Q: The target is a HicB family protein: MSKYTAKVQKADGWWVIEVPEIGYCTQARNYSELNTMTRDLIKITTDDEDIDVAYEYDLPSEVAEAVELKRQAAELEARAMRTQGIAAKKLHDMGVSLRDIGALLGISHQRAHQLVKAR
The starting nanobody, numbered sequentially, is: QVQLQESGGGLVQPGGSLRLSCAASGSSFRFNTMGWYRQVPGKERELVATITFAGRTTFADSARGRFTISRGNAKNTVYLQMNNLKPEDTAVYYCWSLHFGKRPSETWGQGTQVTVSS

Folding the sequences together gives this model.
Amino acid sequence: MSKYTAKVQKADGWWVIEVPEIGYCTQARNYSELNTMTRDLIKITTDDEDIDVAYEYDLPSEVAEAVELKRQAAELEARAMRTQGIAAKKLHDMGVSLRDIGALLGISHQRAHQLVKAR
Amino acid sequence: QVQLQESGGGLVQPGGSLRLSCAASGSSFRFNTMGWYRQVPGKERELVATITFAGRTTFADSARGRFTISRGNAKNTVYLQMNNLKPEDTAVYYCWSLHFGKRPSETWGQGTQVTVSS
């Protein structure tokens, strides 16, 4: 997994993103597009699909911390969901009941059922 | 310094089609976003469509479903295909390019007239 830094600032009506490791910048009209534009820039420049981006915001420290913590929490949640899905399917293949899968993974029986059915 | 040259404007009947072209010249090793704005006299320029260096597109609601935007293989040319044209599409259409950098800069073409009239 290749690691990149996205230095983010608001300038002249745009979100400006600099990625020093590749020597290029990009920009986004809306904050919601920031991650997509950054990842597109890295992918087209490096052809790397397995990338990790650390964001550094040129914003008041309270804003930058809140934004980054929320982003990190969302990424961690997504990774946890994928890992739980794999684990639930493996346990089901071993013959573990849905109730016991839920107990082992710390999730409801209904949630364990959903994870085992997902492809 | 980047320069933009539009072509393809003209007079067309309602329901007709027109293809606008924009060629960028000058320094071209930078990644950029290109697109089209239009302006009716007495009103502000409004966005029509954009396309990023990665090919992602954005459209104004008035253009969605009727217009398409694409880039040429060399990334220096952008095209706007306008279908099912309406009188309210009558405007001067400007090619636009947003250039990367710590201080983003915009470049505008001189504009091409599109007139939709019976």
């Amino acid at each position: 997994m290749s690691k990149y830094t996205a230095k983010v600032q608001k300038a002249d009506g745009w979100w400006v993103i600099e990625v020093p490791e590749i020597g290029y910048c990009t920009q986004a009209r809306n904050y919601s597009e920031l991650n997509t534009m950054t990842r597109d820039l890295i992918k087209i420049t490096t052809d790397d699909e397995d990338i990790d981006v650390a964001y550094e915001y040129d914003l008041p420290s309270e804003v930058a911390e809140a934004v980054e913590l929320k982003r990190q929490a969302a990424e961690l949640e997504a990774r946890a969901m994928r890992t739980q899905g794999i684990a639930a399917k493996k346990l089901h293949d071993m013959g573990v009941s849905l109730r016991d899968i839920g107990a082992l993974l710390g999730i409801s029986h209904q949630r364990a059922h959903q994870l085992v059915k997902a492809r | 310094q980047v320069q933009l040259q539009e072509s393809g404007g003209g007079l067309v009947q309602p329901g007709g089609s027109l293809r606008l072209s924009c060629a960028a010249s000058g320094s071209s090793f930078r990644f950029n976003t290109m697109g089209w704005y239009r302006q009716v006299p007495g009103k502000e320029r409004e966005l029509v469509a954009t396309i990023t260096f990665a090919g992602r597109t954005t459209f104004a609601d008035s253009a969605r479903g009727r217009f398409t935007i694409s880039r040429g293989n060399a990334k220096n040319t952008v095209y706007l295909q306008m279908n099912n044209l309406k009188p309210e599409d009558t405007a001067v259409y400007y090619c636009w390019s947003l250039h990367f950098g710590k201080r983003p800069s915009e470049t505008w073409g001189q504009g091409t007239q599109v007139t939709v009239s019976s």

A: Every structure and effect on binding here is computed, not measured, and reflects how a structure prediction model rates the interface.

Q: What does Phe31Ser + Phe100Tyr do to the nanobody?

A: Phe31 in CDR1 rests on target Tyr24 and Leu41, and Phe100 in CDR3 on target Cys25 and Thr26. The mutant scores below the starting design, which remains the parent. It has no reliable pose; losing hydrophobic contact at 31 may hurt, but the edits cannot be separated.

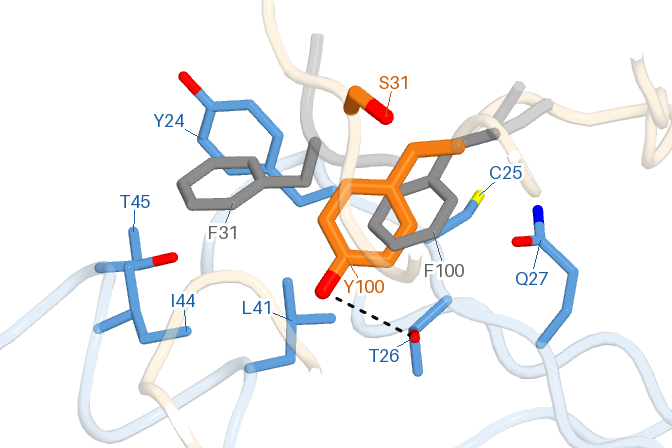
Phe31Ser + Phe100Tyr near target Tyr24, Cys25 and Leu41, with old side chains gray, new ones orange and target residues blue. Each close-up shows one of several predicted models, with close polar atoms joined by dashes; the text follows the consensus of the predictions, so the two can differ.

Q: And Thr33Ile + Ala54Asn?

A: Thr33 in CDR1 grazes target Met37, while Ala54 in CDR2 lies against target Asp40. Predicted affinity is lower. The model cannot place this mutant confidently, so contacts offer no explanation.

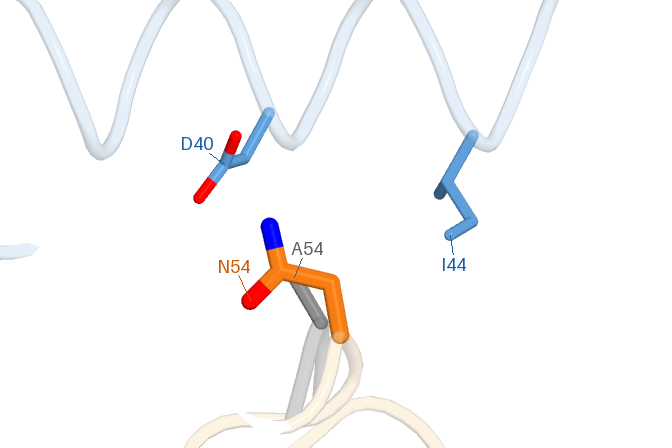
Ala54Asn overlaid on the parent's pose, near target Asp40 and Ile44.

Q: What about Phe100Gly?

A: This removes the ring lying on target Cys25 and Thr26. It is predicted to improve binding, and the mutant becomes the parent. Gly100 only brushes target Gln27, so less bulk or a more flexible backbone may let CDR3 settle against that strand.

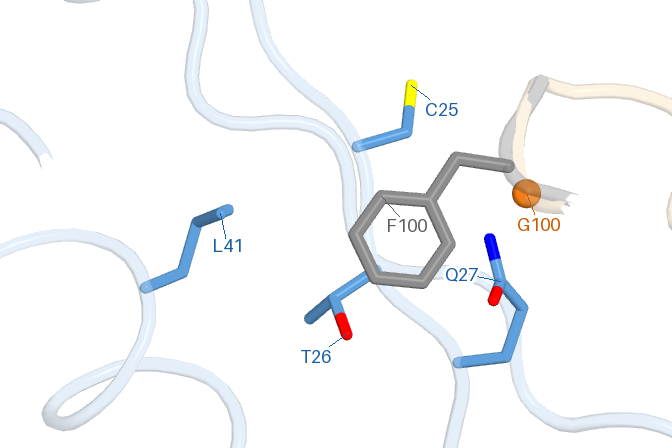
Phe100Gly beside target Cys25, Thr26 and Gln27.

Q: How does Pro104Leu fare?

A: Pro104 in CDR3 sits against target Trp14, Val16 and Gln27. The mutant scores far below the parent, with no dependable pose. Proline's rigid ring may hold the loop in a shape that leucine cannot maintain.

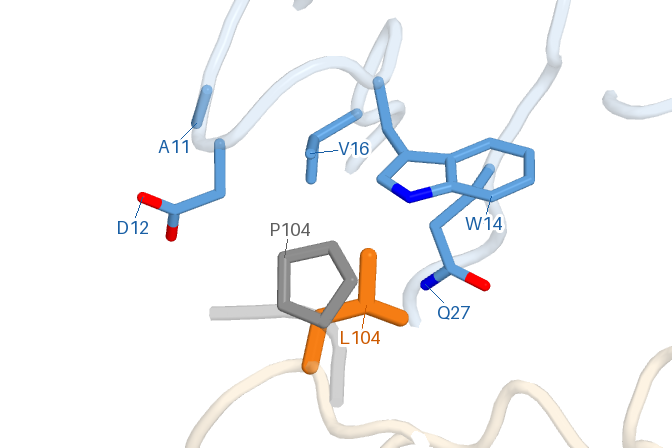
Pro104Leu overlaid on the parent's pose, near target Trp14, Val16 and Gln27.

Q: And Thr58Asp + His99Asn?

A: Neither Thr58 in CDR2 nor His99 in CDR3 touches the target consistently. The mutant is more likely to bind, by the model, and both edits carry forward. Asn99 grazes target Gln27, and Asp58 sits near the like-charged target Glu33, so these contacts do not explain the gain.

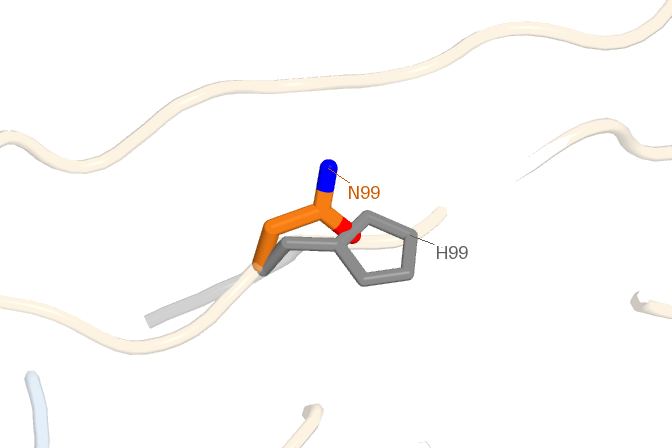
His99Asn, with no target residue near enough to draw.

Q: What happens with Thr52Val + Arg56Tyr?

A: In CDR2, Thr52 contacts target Met37, while Arg56 lies on target Thr36 and Asp40, forming a salt bridge with the latter. Predicted affinity is much lower, and no clear pose emerges. Tyrosine cannot replace that charge pair, a plausible cause, though valine may contribute.

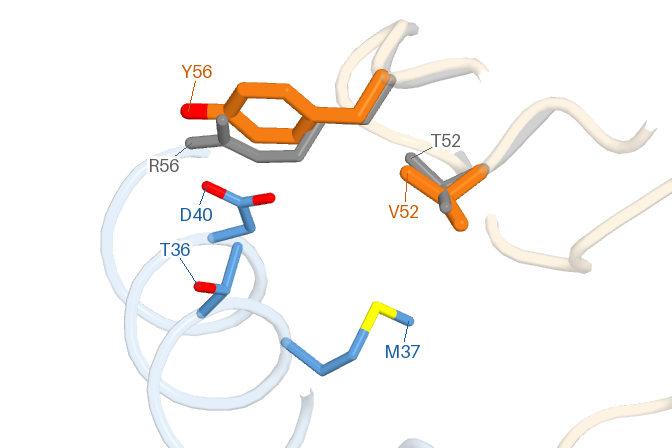
Thr52Val + Arg56Tyr overlaid on the parent's pose, near target Thr36, Met37 and Asp40.

Q: And Phe31Leu + Asn32Ser?

A: Phe31 touches target Tyr24 and Leu41; its neighbor Asn32 has no lasting contact. This mutant scores above the parent and replaces it. Leu31 keeps both partners, adds target Thr45 and makes a backbone hydrogen bond to target Thr26, while Ser32 stays unengaged.

Elsewhere, binder Arg30 and Gly101 gain hydrogen bonds to the backbone of target Ile44 and Cys25, respectively, although some CDR3 contacts go, including binder Lys102's salt bridge with target Glu18. Leucine may fit this hydrophobic patch more closely, but serine's share is unknown.

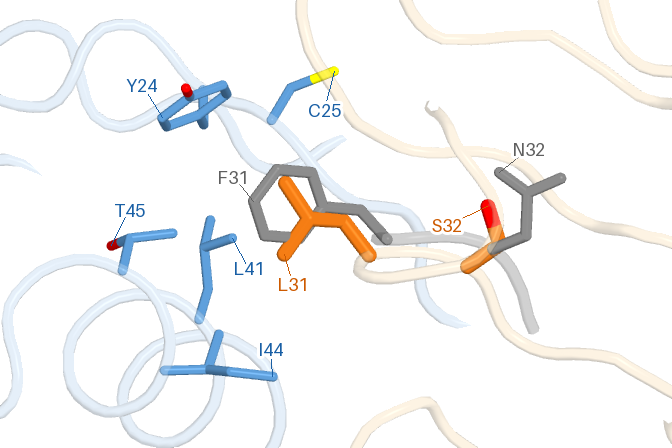
Phe31Leu + Asn32Ser near target Tyr24, Leu41 and Thr45.

Q: What about Ala54Val + Gly100Tyr?

A: Ala54 meets target Asp40, and Gly100 skims target Cys25 and Thr26. The pair is predicted to impair binding severely, leaving no trustworthy pose. Crowding at 100 would fit glycine's earlier advantage over phenylalanine, though valine also adds bulk.

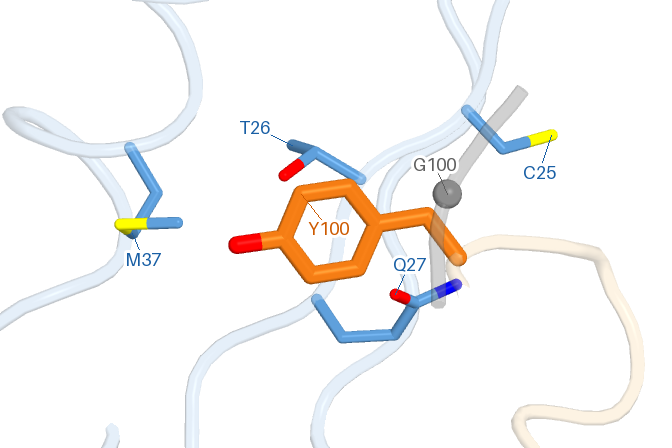
Gly100Tyr beside target Cys25, Thr26 and Gln27.

Q: And Thr33Tyr + Asp58Gly?

A: Thr33 lightly touches target Gln27 and Met37, and in the current parent Asp58 forms a salt bridge with target Arg29. Predicted affinity is lower. Tyr33 reaches target Arg29 and Met37 and hydrogen-bonds to target Glu33, but Gly58 holds no contact. The lost bridge may outweigh those additions.

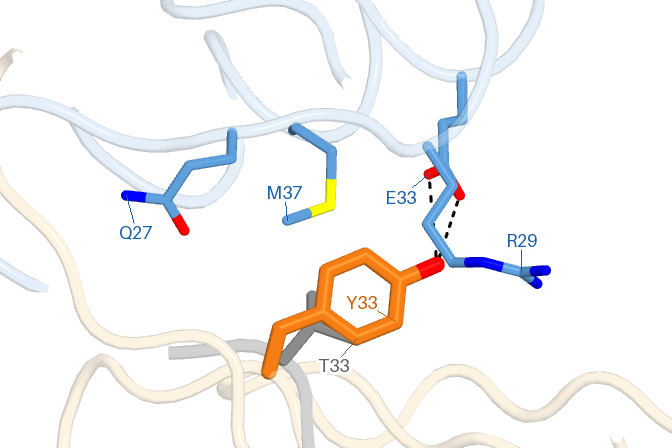
Thr33Tyr among target Arg29, Glu33 and Met37.

Q: How does Arg30Phe + Arg103Tyr do?

A: Arg30 in CDR1 hydrogen-bonds to the backbone of target Ile44; Arg103 in CDR3 grazes target Cys25. By the model, the mutant is less likely to bind. Phe30 leans on target Ile44 and Thr45, and Tyr103 finds no stable partner. Nonpolar contact at 30 may be a poor substitute for the hydrogen bond.

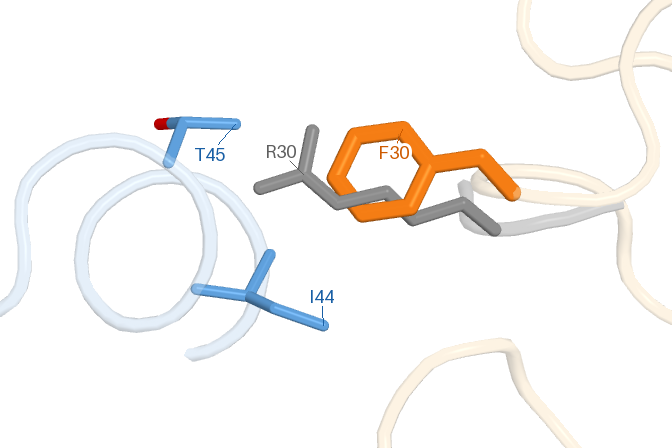
Arg30Phe beside target Ile44 and Thr45.

Q: And Leu98Arg + Ser105Thr?

A: In CDR3, Leu98 lies on target Trp14 and Gln27, and Ser105 makes a backbone hydrogen bond to that glutamine. The mutant scores below the parent. Arg98 keeps the tryptophan contact, but both positions lose the glutamine, and binder Gly101 trades its bond to target Cys25 for one to Gln27. The loop probably sits less well.

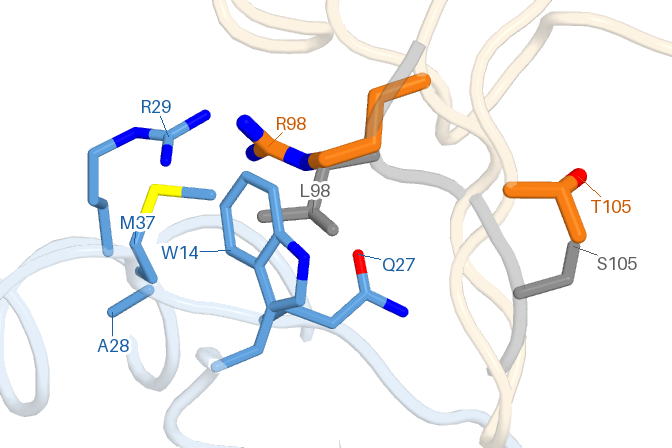
Leu98Arg + Ser105Thr near target Trp14 and Gln27.

Q: What does Asp58Arg do?

A: It reverses the charge paired with target Arg29, and is predicted to impair binding. Arg58 now puts a positive charge beside that arginine, which also loses packing against binder Thr50 and Trp96. This single edit suggests that an acid suits the position.

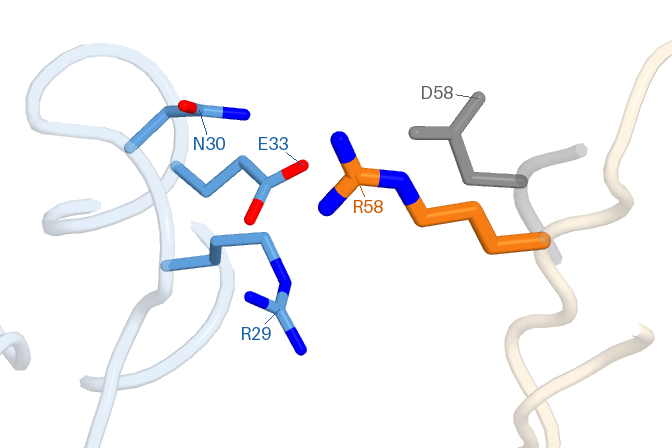
Asp58Arg near target Arg29 and Glu33.

Q: And Leu31Tyr + Thr50Arg?

A: Leu31 nestles among target Tyr24, Leu41 and Thr45, while Thr50 in CDR2 hydrogen-bonds to target Arg29. Predicted affinity is far lower. Tyr31 hydrogen-bonds to target Thr45 and Arg50 pairs with target Glu33, but the backbone bond to target Thr26 and binder Asp58's salt bridge disappear. Either the larger ring or the added charge could be responsible.

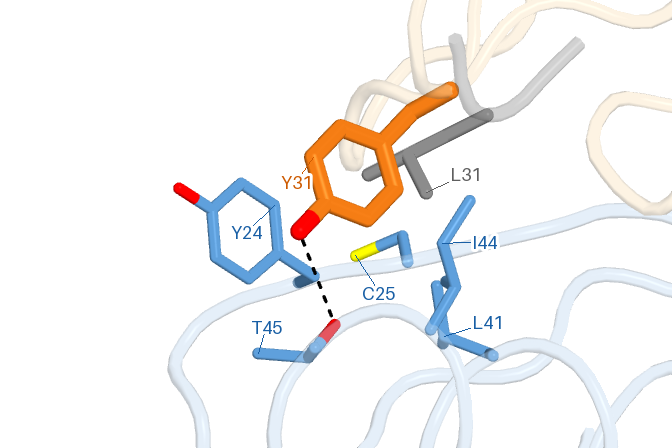
Leu31Tyr among target Tyr24, Leu41, Ile44 and Thr45.

Q: What about Arg30Thr?

A: Arg30 reaches the backbone of target Ile44. The mutant is much less likely to bind, by the model. Thr30 makes no consistent contact, and binder Phe53, Trp96 and Ser105 also lose contacts. Threonine is probably too short to supply the hydrogen bond, which phenylalanine also lacks.

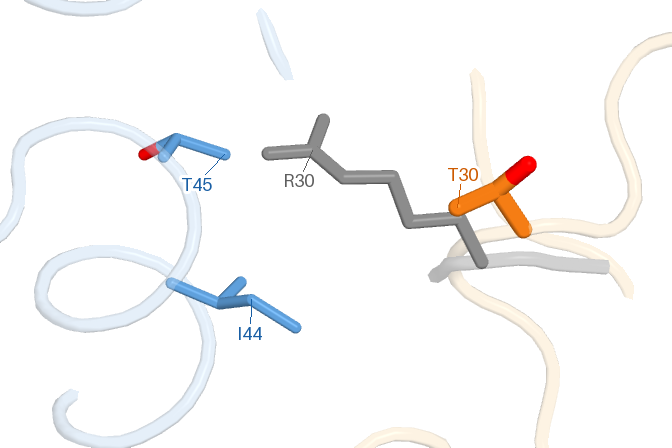
Arg30Thr near target Ile44 and Thr45.

Q: And Thr50Arg + Arg56His?

A: Thr50 bonds to target Arg29, and Arg56 pairs with target Asp40. This mutant scores well below the parent. Arg50 bridges to target Glu33 but sits near the positive Arg29, while His56 offers target Asp40 a hydrogen bond in place of a salt bridge. Both edits plausibly worsen the charge match.

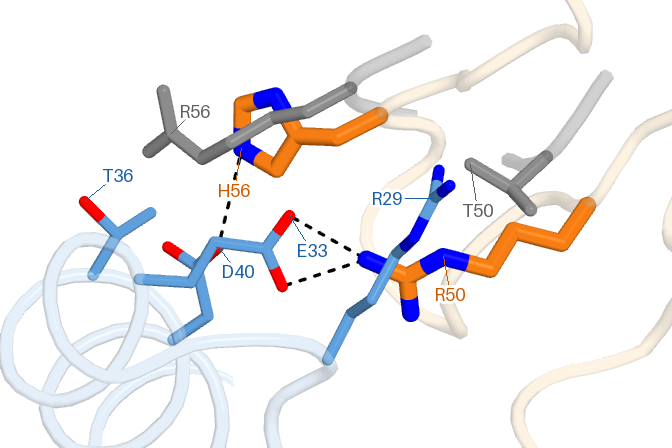
Thr50Arg + Arg56His near target Arg29, Glu33 and Asp40.

Q: How does Phe53Asp + Leu98Met fare?

A: Phe53 in CDR2 covers target Thr26 and the helix residues Met37, Asp40, Leu41 and Ile44; Leu98 touches target Trp14 and Gln27. Predicted affinity drops sharply, and the pose is uncertain. Putting an acid on a largely hydrophobic surface beside target Asp40 is a likely cause, though methionine's effect is not isolated.

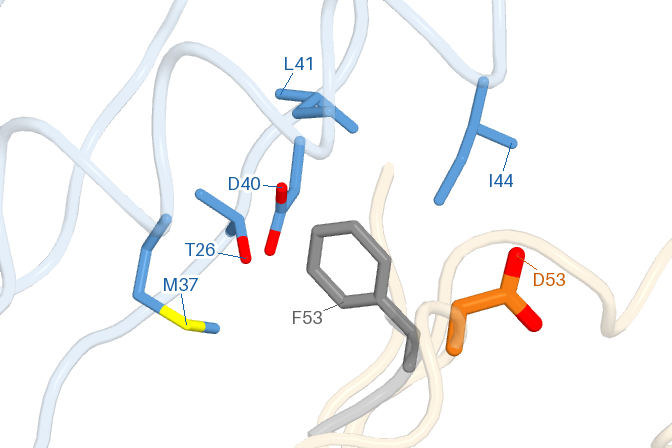
Phe53Asp near target Met37, Asp40, Leu41 and Ile44.

Q: And Leu31Trp + Lys102Leu?

A: Leu31 contacts target Tyr24, Leu41 and Thr45, and Lys102 in CDR3 shares that tyrosine. The mutant scores far below the parent. Trp31 adds target Ile44 but loses the backbone bond to target Thr26, and binder Arg30 loses its hydrogen bond. Leu102 shifts to target Glu18 and Cys25. Tryptophan may be too large here, although the other edit could also matter.

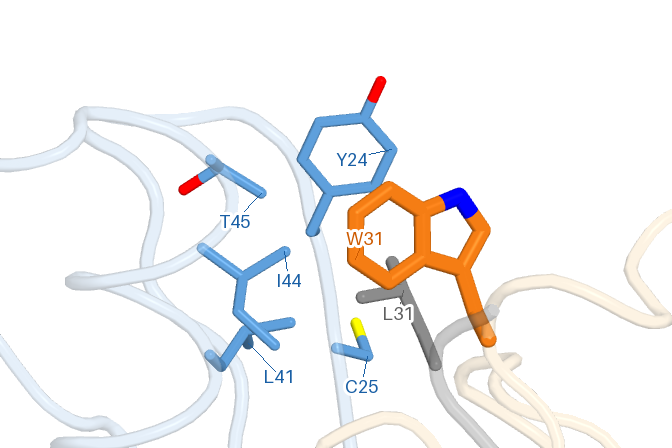
Leu31Trp among target Tyr24, Leu41, Ile44 and Thr45.

Q: Which design is best overall?

A: The one carrying Phe31Leu + Asn32Ser + Thr58Asp + His99Asn + Phe100Gly scores far above the start, with moderate confidence in its predicted interface: QVQLQESGGGLVQPGGSLRLSCAASGSSFRLSTMGWYRQVPGKERELVATITFAGRTDFADSARGRFTISRGNAKNTVYLQMNNLKPEDTAVYYCWSLNGGKRPSETWGQGTQVTVSS

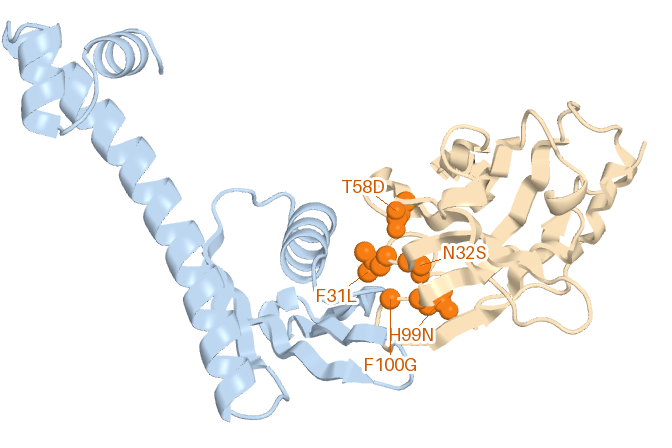
The final complex, with the target pale blue, the binder pale orange and changed side chains as orange spheres.

Q: What does this target want from a binder?

A: Along the target's helix, the predictions favor an aromatic ring at binder position 53, a medium hydrophobic side chain at 31, and a long hydrogen-bond donor, arginine, at 30. They also favor complementary partners in CDR2: Arg56 for target Asp40, and Asp58 with the small, polar Thr50 for target Arg29. Against the target's strands, they favor a CDR3 with Leu98, Gly100 and Pro104, held by backbone hydrogen bonds to target Cys25 and Gln27.

They disfavor aromatic rings at binder positions 31 and 100, arginine at 50 or 58, an acid at 53 and possibly extra bulk at 54, though several of these lessons rest on paired edits.